User: What is the target?

Advisor: A C-type lectin domain-containing protein from Episquamata, possibly just one domain of it.

User: Here is the target sequence: MPFSSLSSSSEAPLHQVNGWMPWTTPAQLPGAPATPVGCCPDGWAGYERRCYHFAEAEKNWTSSKSDCSSLNASLTVVDSQEEMNFLRRYKTPADYWIGLRRDLETDPWRWIDGTIFNNWFPVGGLGECAYVNQRGIASSSCAIEQAWICSKPASR

And the starting minibinder: SDAELFRRVIEFMRAAVARGEPALSVEEIRGLGDFYARHRGAATPEEKREFARLFHELEDQAQ

Predicted complex (target, then binder):
Amino acid sequence: MPFSSLSSSSEAPLHQVNGWMPWTTPAQLPGAPATPVGCCPDGWAGYERRCYHFAEAEKNWTSSKSDCSSLNASLTVVDSQEEMNFLRRYKTPADYWIGLRRDLETDPWRWIDGTIFNNWFPVGGLGECAYVNQRGIASSSCAIEQAWICSKPASR
Amino acid sequence: SDAELFRRVIEFMRAAVARGEPALSVEEIRGLGDFYARHRGAATPEEKREFARLFHELEDQAQ
């Protein structure tokens, strides 16, 4: 494996600084200035122009998908090994749903945006819904309730 | 009752995991998944978490 070492500078505290301009005057003054534009919402992690929400509740895959949509996000897609490494390092030890599923065991895996997964990483297991664990990507019954990861493009 | 059945399935799964090595076939694991999908409404939140933990361990063993 090449040094796809995380170049994890994108996780450095500096990428959050501009999103935390103090609201030192709004509570005391009407007509507060426009909210400072941050890269990601409070509590979301930023990586490579995307924002990630690691949801710690437990929901099945379909409910997790709906939750992400309510946040103007989707269950996360994983487009590179570097992104995979970030997710695995940033997540807690819990298992997290991602935006990859299939209808039947014999069907190709499909990302939540409708594109067919090109098998650039193995998906272990026997299930129809994919999740990330400590070892990589596995699959299980979509009815299992566990944590999930939403993502959306960063606002700039 | 469905609640009693769910508890008995949990105990069965605990015993299977505790024995180590693949205790269940692929078909038996799928059967547990189908059981969960049909009966999870009778489970407490704690039982759902325990089922998920045990189920993933059984899935890992079967690989």

Where does it sit?

Advisor: Its second and third helices lie against a site made mostly of loops, including target Leu126, the stretch from Ser140 to Gln146, and charged residues such as Glu58, Glu105 and Arg135. Nothing here was measured: all structures and effects on binding are computed predictions.

User: In the model, does mutating the binder with Arg30Lys + Phe51Met + Phe55Tyr tighten or loosen the complex?

Advisor: It loosens the modelled complex greatly. Lys30, in helix 2, trades a salt bridge with target Glu105 for a hydrogen bond to target Leu126's backbone. In helix 3, Met51 loses target Ile144, while Tyr55 keeps it but shifts from target Ser141 to Ser140. Binder Glu59 loses its hydrogen bond to that serine, perhaps displaced by the tyrosine.

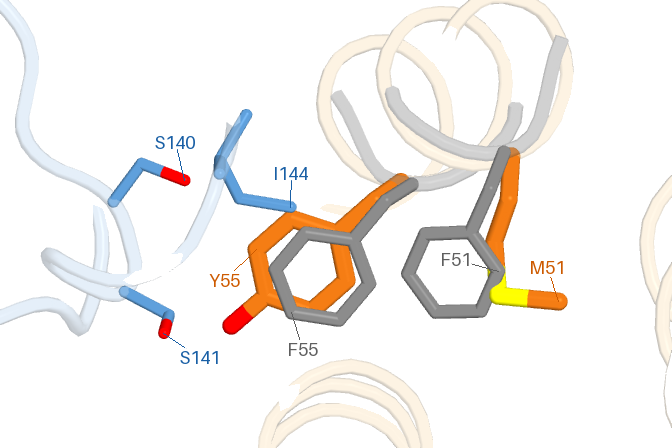
Phe55Tyr and Phe51Met near target Ser140, Ser141 and Ile144, with old side chains gray, new ones orange and target residues blue. In every panel, a dashed line is a polar contact in that particular model; the text counts only contacts that most of the models share.

User: What is your best estimate for Arg30Ile + Phe55Val + Glu59Leu: does it strengthen, weaken or preserve binding?

Advisor: Weakens it sharply, by this estimate. The model cannot place this mutant reliably, so its contacts are unknown. Hydrocarbon side chains cannot reproduce Arg30's salt bridge or Glu59's hydrogen bond, which may be the cost.

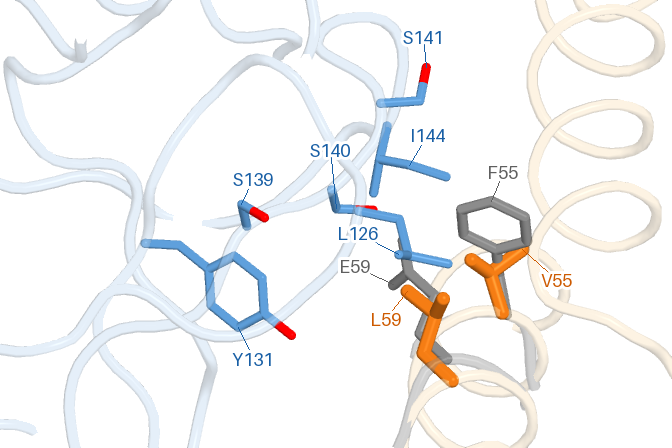
Glu59Leu and Phe55Val overlaid on the earlier pose, near target Ser140, Ser141 and Ile144.

User: Quick check on Arg40Phe + Ala52Thr + Asp60Asn: gain, loss or wash?

Advisor: A large predicted loss. Arg40 in helix 2 gives up its salt bridge with target Glu145, and Asp60 in helix 3 its bridge with target Arg135. Thr52 sits closer against target Ile144, but that apparently cannot compensate for the missing charges.

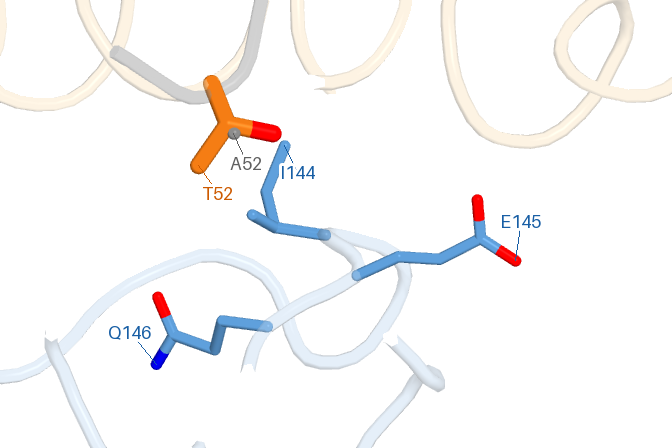
Ala52Thr beside target Ile144, Glu145 and Gln146.

User: Would Arg49Tyr + Glu59His + Asp60Trp bind more weakly or more strongly than the best design so far?

Advisor: Much more weakly, the model predicts, and no dependable pose emerges. Rings replace charged helix 3 residues that paired with target Glu58, Ser140 and Arg135. Lost pairing and added bulk could both contribute.

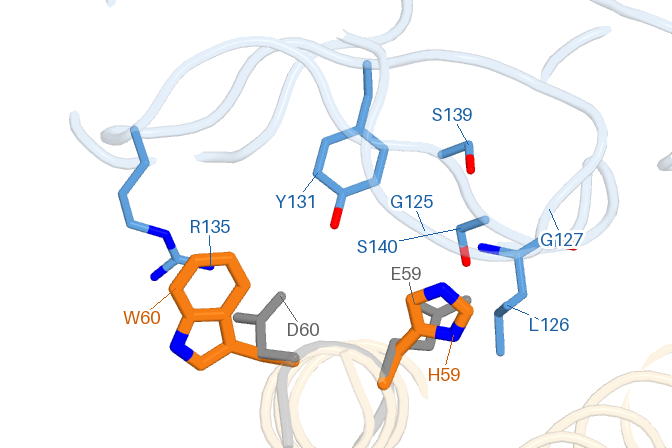
Glu59His and Asp60Trp overlaid on the earlier pose, near target Arg135 and Ser140.

User: Does Tyr36Asn + Asp60Gly leave affinity intact?

Advisor: No, predicted affinity drops steeply, and the binder's placement becomes uncertain. Tyr36 in helix 2 covered target Ala143 and Ile144, a nonpolar patch that small, polar asparagine probably suits poorly. Gly60 forfeits the bridge to target Arg135 and may destabilize its helix.

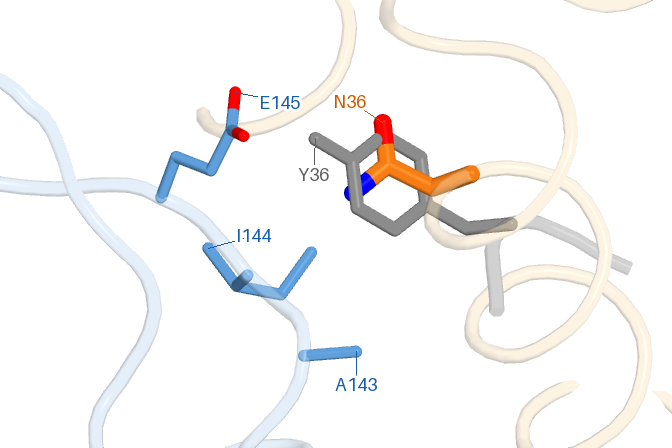
Tyr36Asn beside target Ala143, Ile144 and Glu145.

User: With Val26Ala + Arg49Phe + Glu59Trp, does the binder become less sticky?

Advisor: Yes, far less sticky in the prediction, with no trustworthy pose. Val26 in helix 2 leaned on target Leu126, which alanine may not reach. The aromatics remove the charge facing target Glu58 and the carboxylate facing target Ser140.

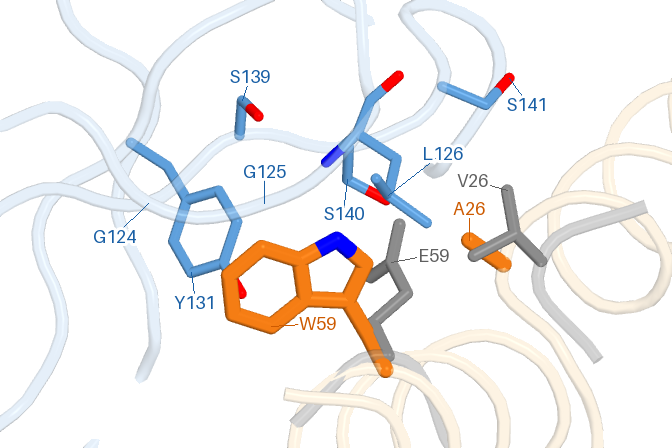
Glu59Trp and Val26Ala overlaid on the earlier pose, near target Leu126 and Ser140.

User: Does Glu11Ala + Glu47Asp + Phe55Leu tighten or loosen the modelled complex?

Advisor: It tightens the modelled complex, making this the best design so far. Positions 11 and 47 have no lasting target contact before or after. Leu55 keeps target Ile144 and releases Ser141, while binder Ile29 and Ala52 settle against target Leu126 and Ile144, respectively. The smaller leucine may let the helices seat better, though its effect is not isolated.

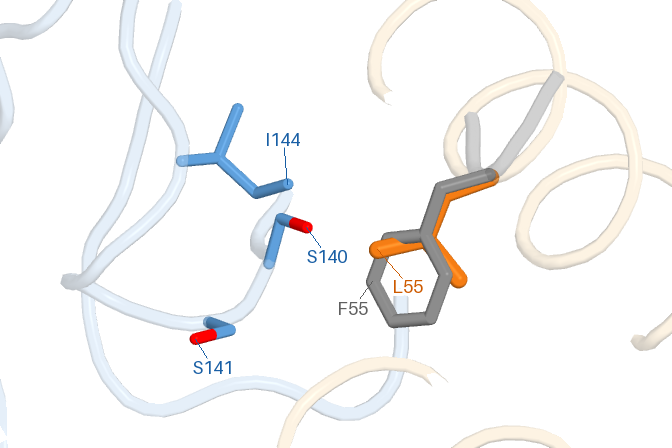
Phe55Leu beside target Ser140, Ser141 and Ile144.

User: Building on that, would you estimate that Gly33Gln + Tyr36Asn strengthens, weakens or preserves binding?

Advisor: Weakens it greatly, by this estimate, leaving no reliable pose. Gly33 in helix 2 only grazed target Ser141, and glutamine adds bulk there. Asn36 again removes the ring covering target Ala143 and Ile144, making it the likelier suspect.

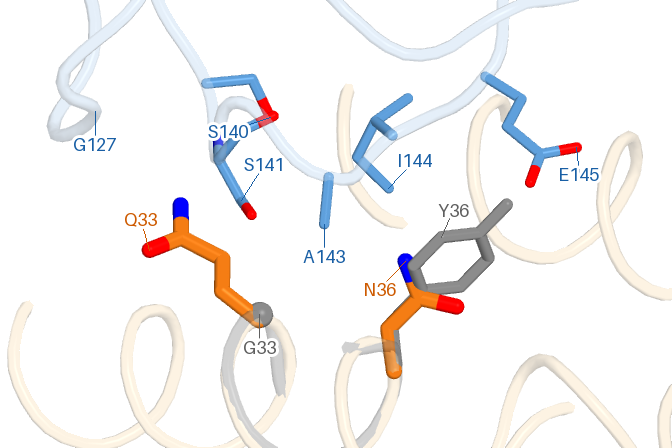
Tyr36Asn and Gly33Gln overlaid on the earlier pose, near target Ser141, Ala143 and Ile144.

User: Tyr36Asp + Phe51Trp + Gln63His: gain, loss or wash?

Advisor: A heavy predicted loss, with the docking unresolved. Asp36 would put a negative charge by the nonpolar patch and target Glu145. Trp51 enlarges a residue touching target Ile144, and His63 alters the binder's tail, which lay along target Gly124 and Gly125 at the start.

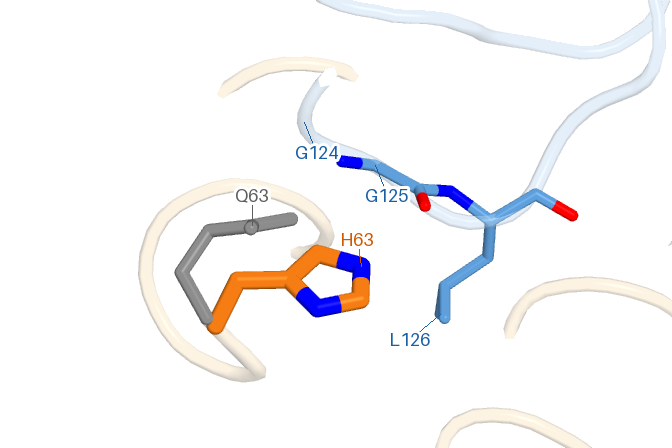
Gln63His overlaid on the earlier pose, near target Gly124, Gly125 and Leu126.

User: Would Arg49Glu + Phe51Tyr + Ala52Gln bind more weakly or more strongly than the best design so far?

Advisor: Much more weakly, most likely; the model finds no convincing arrangement. Glu49 would turn attraction to target Glu58 into repulsion. The other mutations bring polar groups to positions that rested on target Ile144.

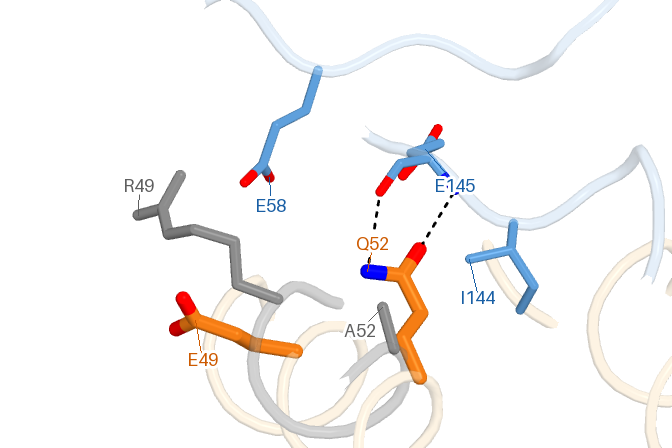
Ala52Gln and Arg49Glu near target Glu58, Ile144 and Glu145.

User: Does Tyr36Asp + Phe51Ile + Leu55Phe leave affinity intact?

Advisor: No, computed affinity falls sharply, and the pose is uncertain. Every mutated residue touched target Ile144. Ile51 and Phe55 remain nonpolar, and the starting design accommodated Phe55, so suspicion falls mainly on Asp36.

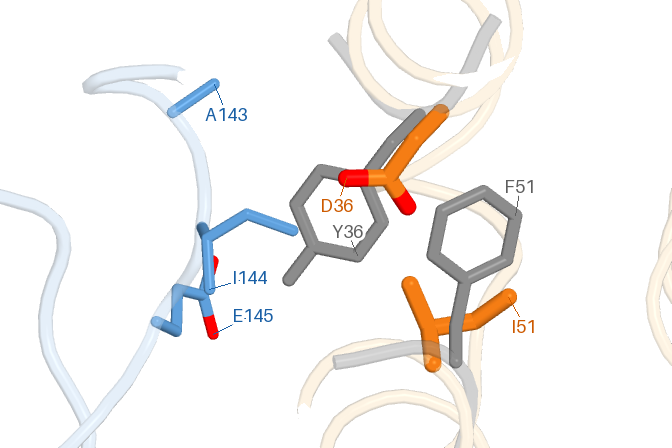
Tyr36Asp and Phe51Ile overlaid on the earlier pose, near target Ala143, Ile144 and Glu145.

User: Does Arg30Asn + Tyr36Glu + Asp60Lys make the binder less sticky?

Advisor: Yes, far less sticky by prediction, without a settled pose. Asn30 cannot form the salt bridge to target Glu105, Glu36 swaps a ring for an acid near target Glu145, and Lys60 would face target Arg135 with a like charge.

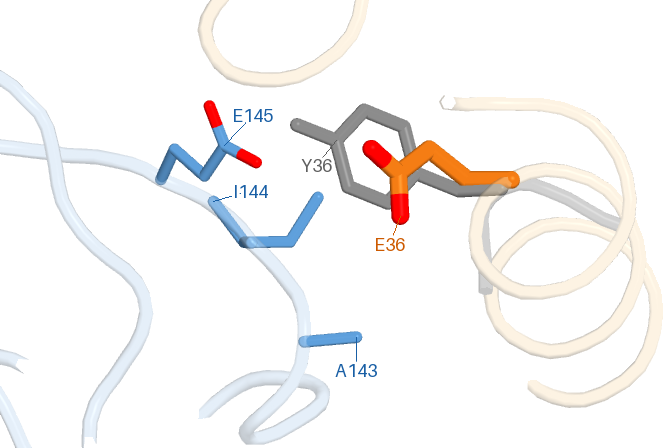
Tyr36Glu overlaid on the earlier pose, near target Ala143, Ile144 and Glu145.

User: In the model, does Glu21Lys + Pro22Gly + His39Phe tighten or loosen the complex?

Advisor: It tightens the modelled complex and becomes the best design so far. Positions 21 and 22 lie in the loop before helix 2, and position 39 in that helix. None holds a steady target contact before or after, so the contacts do not explain the gain.

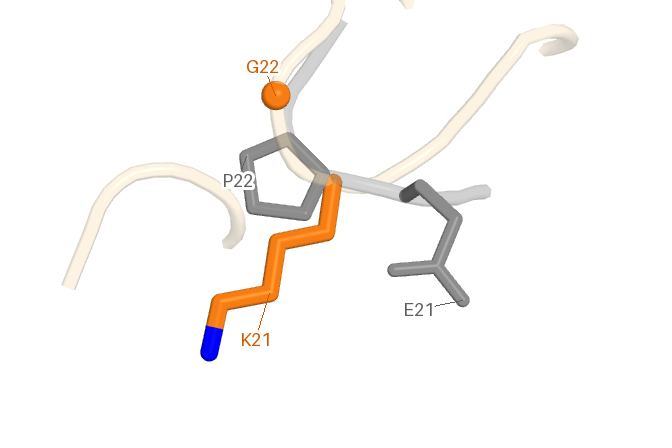
Glu21Lys and Pro22Gly, with no target residue close enough to draw.

User: From there, does Ala37Ser + Leu55Asp + Gln63Leu strengthen, weaken or preserve binding, by your estimate?

Advisor: Weakens it greatly, by this estimate. Ser37 just brushes target Ala143, as alanine did, and Leu63 touches target Gly125 as well as Gly124. Asp55 hydrogen-bonds to target Ser140, while binder Glu59 switches from that serine to target Leu126's backbone. Binder Arg30 and Ala52 also lose packing. Placing a charge against target Ile144 is plausibly costly.

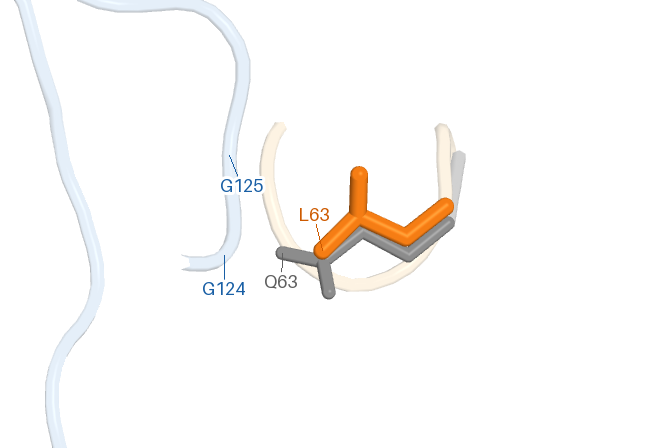
Gln63Leu beside target Gly124 and Gly125.

User: Arg40Asp + Glu59Arg: gain, loss or wash?

Advisor: A large predicted loss, and the binder has no clear placement. Both charges reverse: Asp40 would repel its former partner, target Glu145, and Arg59 cannot accept a hydrogen bond from target Ser140 as glutamate can.

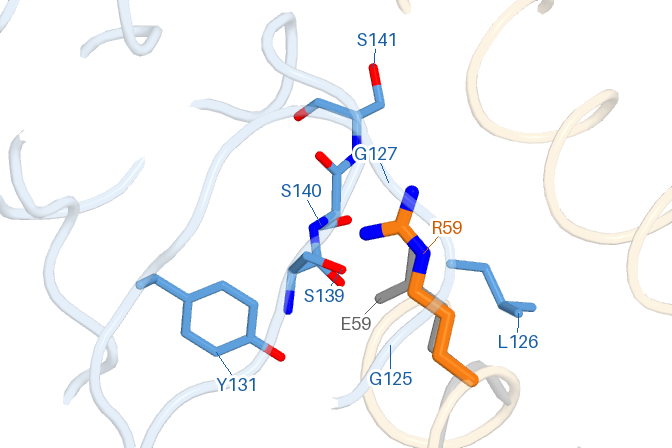
Glu59Arg overlaid on the earlier pose, near target Tyr131, Ser139 and Ser140.

User: Would Gly33Leu + Lys48Asn bind more weakly or more strongly than the best design so far?

Advisor: Much more weakly, the model predicts. Leu33 reaches target Ser141 and Ile144, but binder Ile29, Arg30 and Tyr36 each lose some packing, as though the branched side chain props helix 2 away. Asn48, in helix 3, also loses lysine's salt bridge with target Glu145.

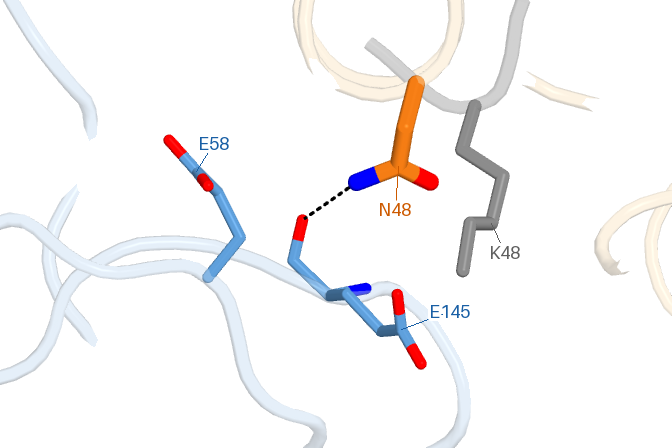
Lys48Asn near target Glu58 and Glu145.

User: Does Gly33Gln + Ala52Val leave affinity intact?

Advisor: Predicted affinity actually increases, so this is now the best design so far. Gln33 rests on target Ser141 and hydrogen-bonds to target Leu126's backbone, while Val52 keeps the contact with target Ile144 using a larger nonpolar group. Binder Arg30 gains a salt bridge with target Glu128, despite nearing target Arg102, and binder Tyr36 hydrogen-bonds to target Glu145. Binder Phe51 leaves target Ile144, and Lys48 loses packing but keeps its bridge.

Neither mutation can take sole credit. Still, Gln33 is tolerated here, which suggests Tyr36Asn was the problem in their earlier pairing.

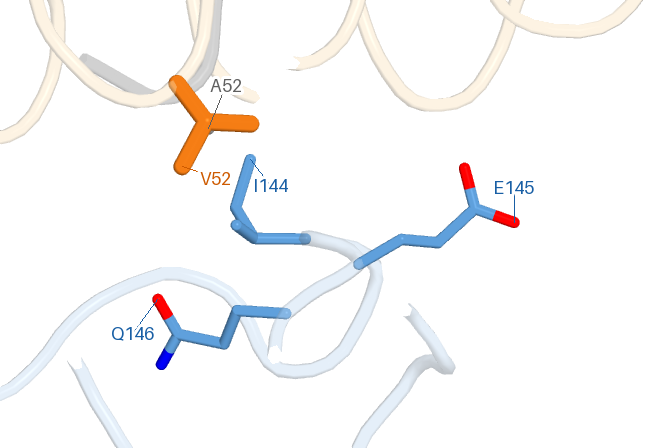
Ala52Val beside target Ile144, Glu145 and Gln146.

User: With Tyr36Phe + Arg49Lys, does the binder become less sticky?

Advisor: No, it is predicted to be about equally sticky, and the mutations are not kept. Phe36 still covers target Ala143, Ile144 and Glu145 but loses the hydrogen bond, while Lys49 retains the bridge to target Glu58. The ring and the positive charge seem to be what matter.

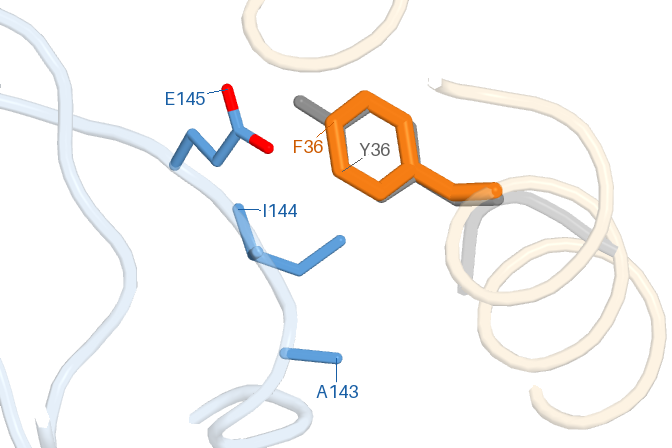
Tyr36Phe beside target Ala143, Ile144 and Glu145.

User: Which design is best overall?

Advisor: The one carrying Glu11Ala + Glu21Lys + Pro22Gly + Gly33Gln + His39Phe + Glu47Asp + Ala52Val + Phe55Leu. It is predicted to bind far better than the start, with a confidently modelled interface.

Its sequence is: SDAELFRRVIAFMRAAVARGKGALSVEEIRGLQDFYARFRGAATPEDKREFVRLLHELEDQAQ

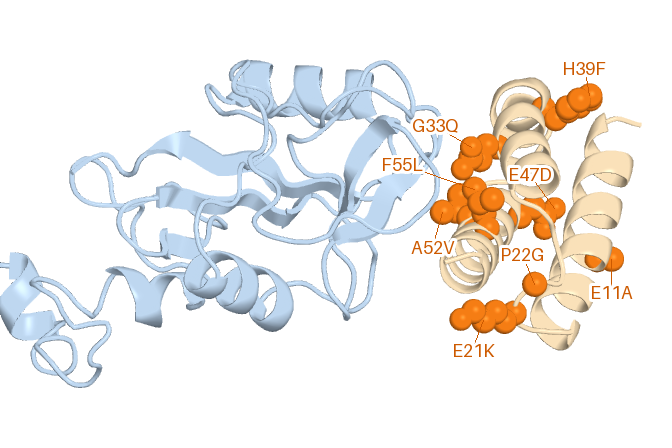
The whole final complex, with the target pale blue, the binder pale orange and side chains that differ from the start as orange spheres.

User: So what does this target want from a binder?

Advisor: The predictions favor nonpolar cover for target Ile144 and its neighbors: an aromatic ring at binder position 36, with valine at 52 and leucine at 55. Binder Val26 and Ile29 similarly cover target Leu126.

Around these, they favor complementary charges: binder Arg30 for target Glu105 and Glu128, Arg40 and Lys48 for target Glu145, arginine or lysine at 49 for target Glu58, and Asp60 for target Arg135. Hydrogen bonds complete the interface, from binder Gln33 and Gln63 to the backbone of target Leu126 and Gly125, from binder Glu59 to target Ser140, and from binder His56 to target Tyr131 and Gln146.

They disfavor asparagine or acids at binder position 36, aspartate at 55, replacing Glu59, and removing or reversing the paired charges. Since mutations always came in groups, each single-position preference is an inference.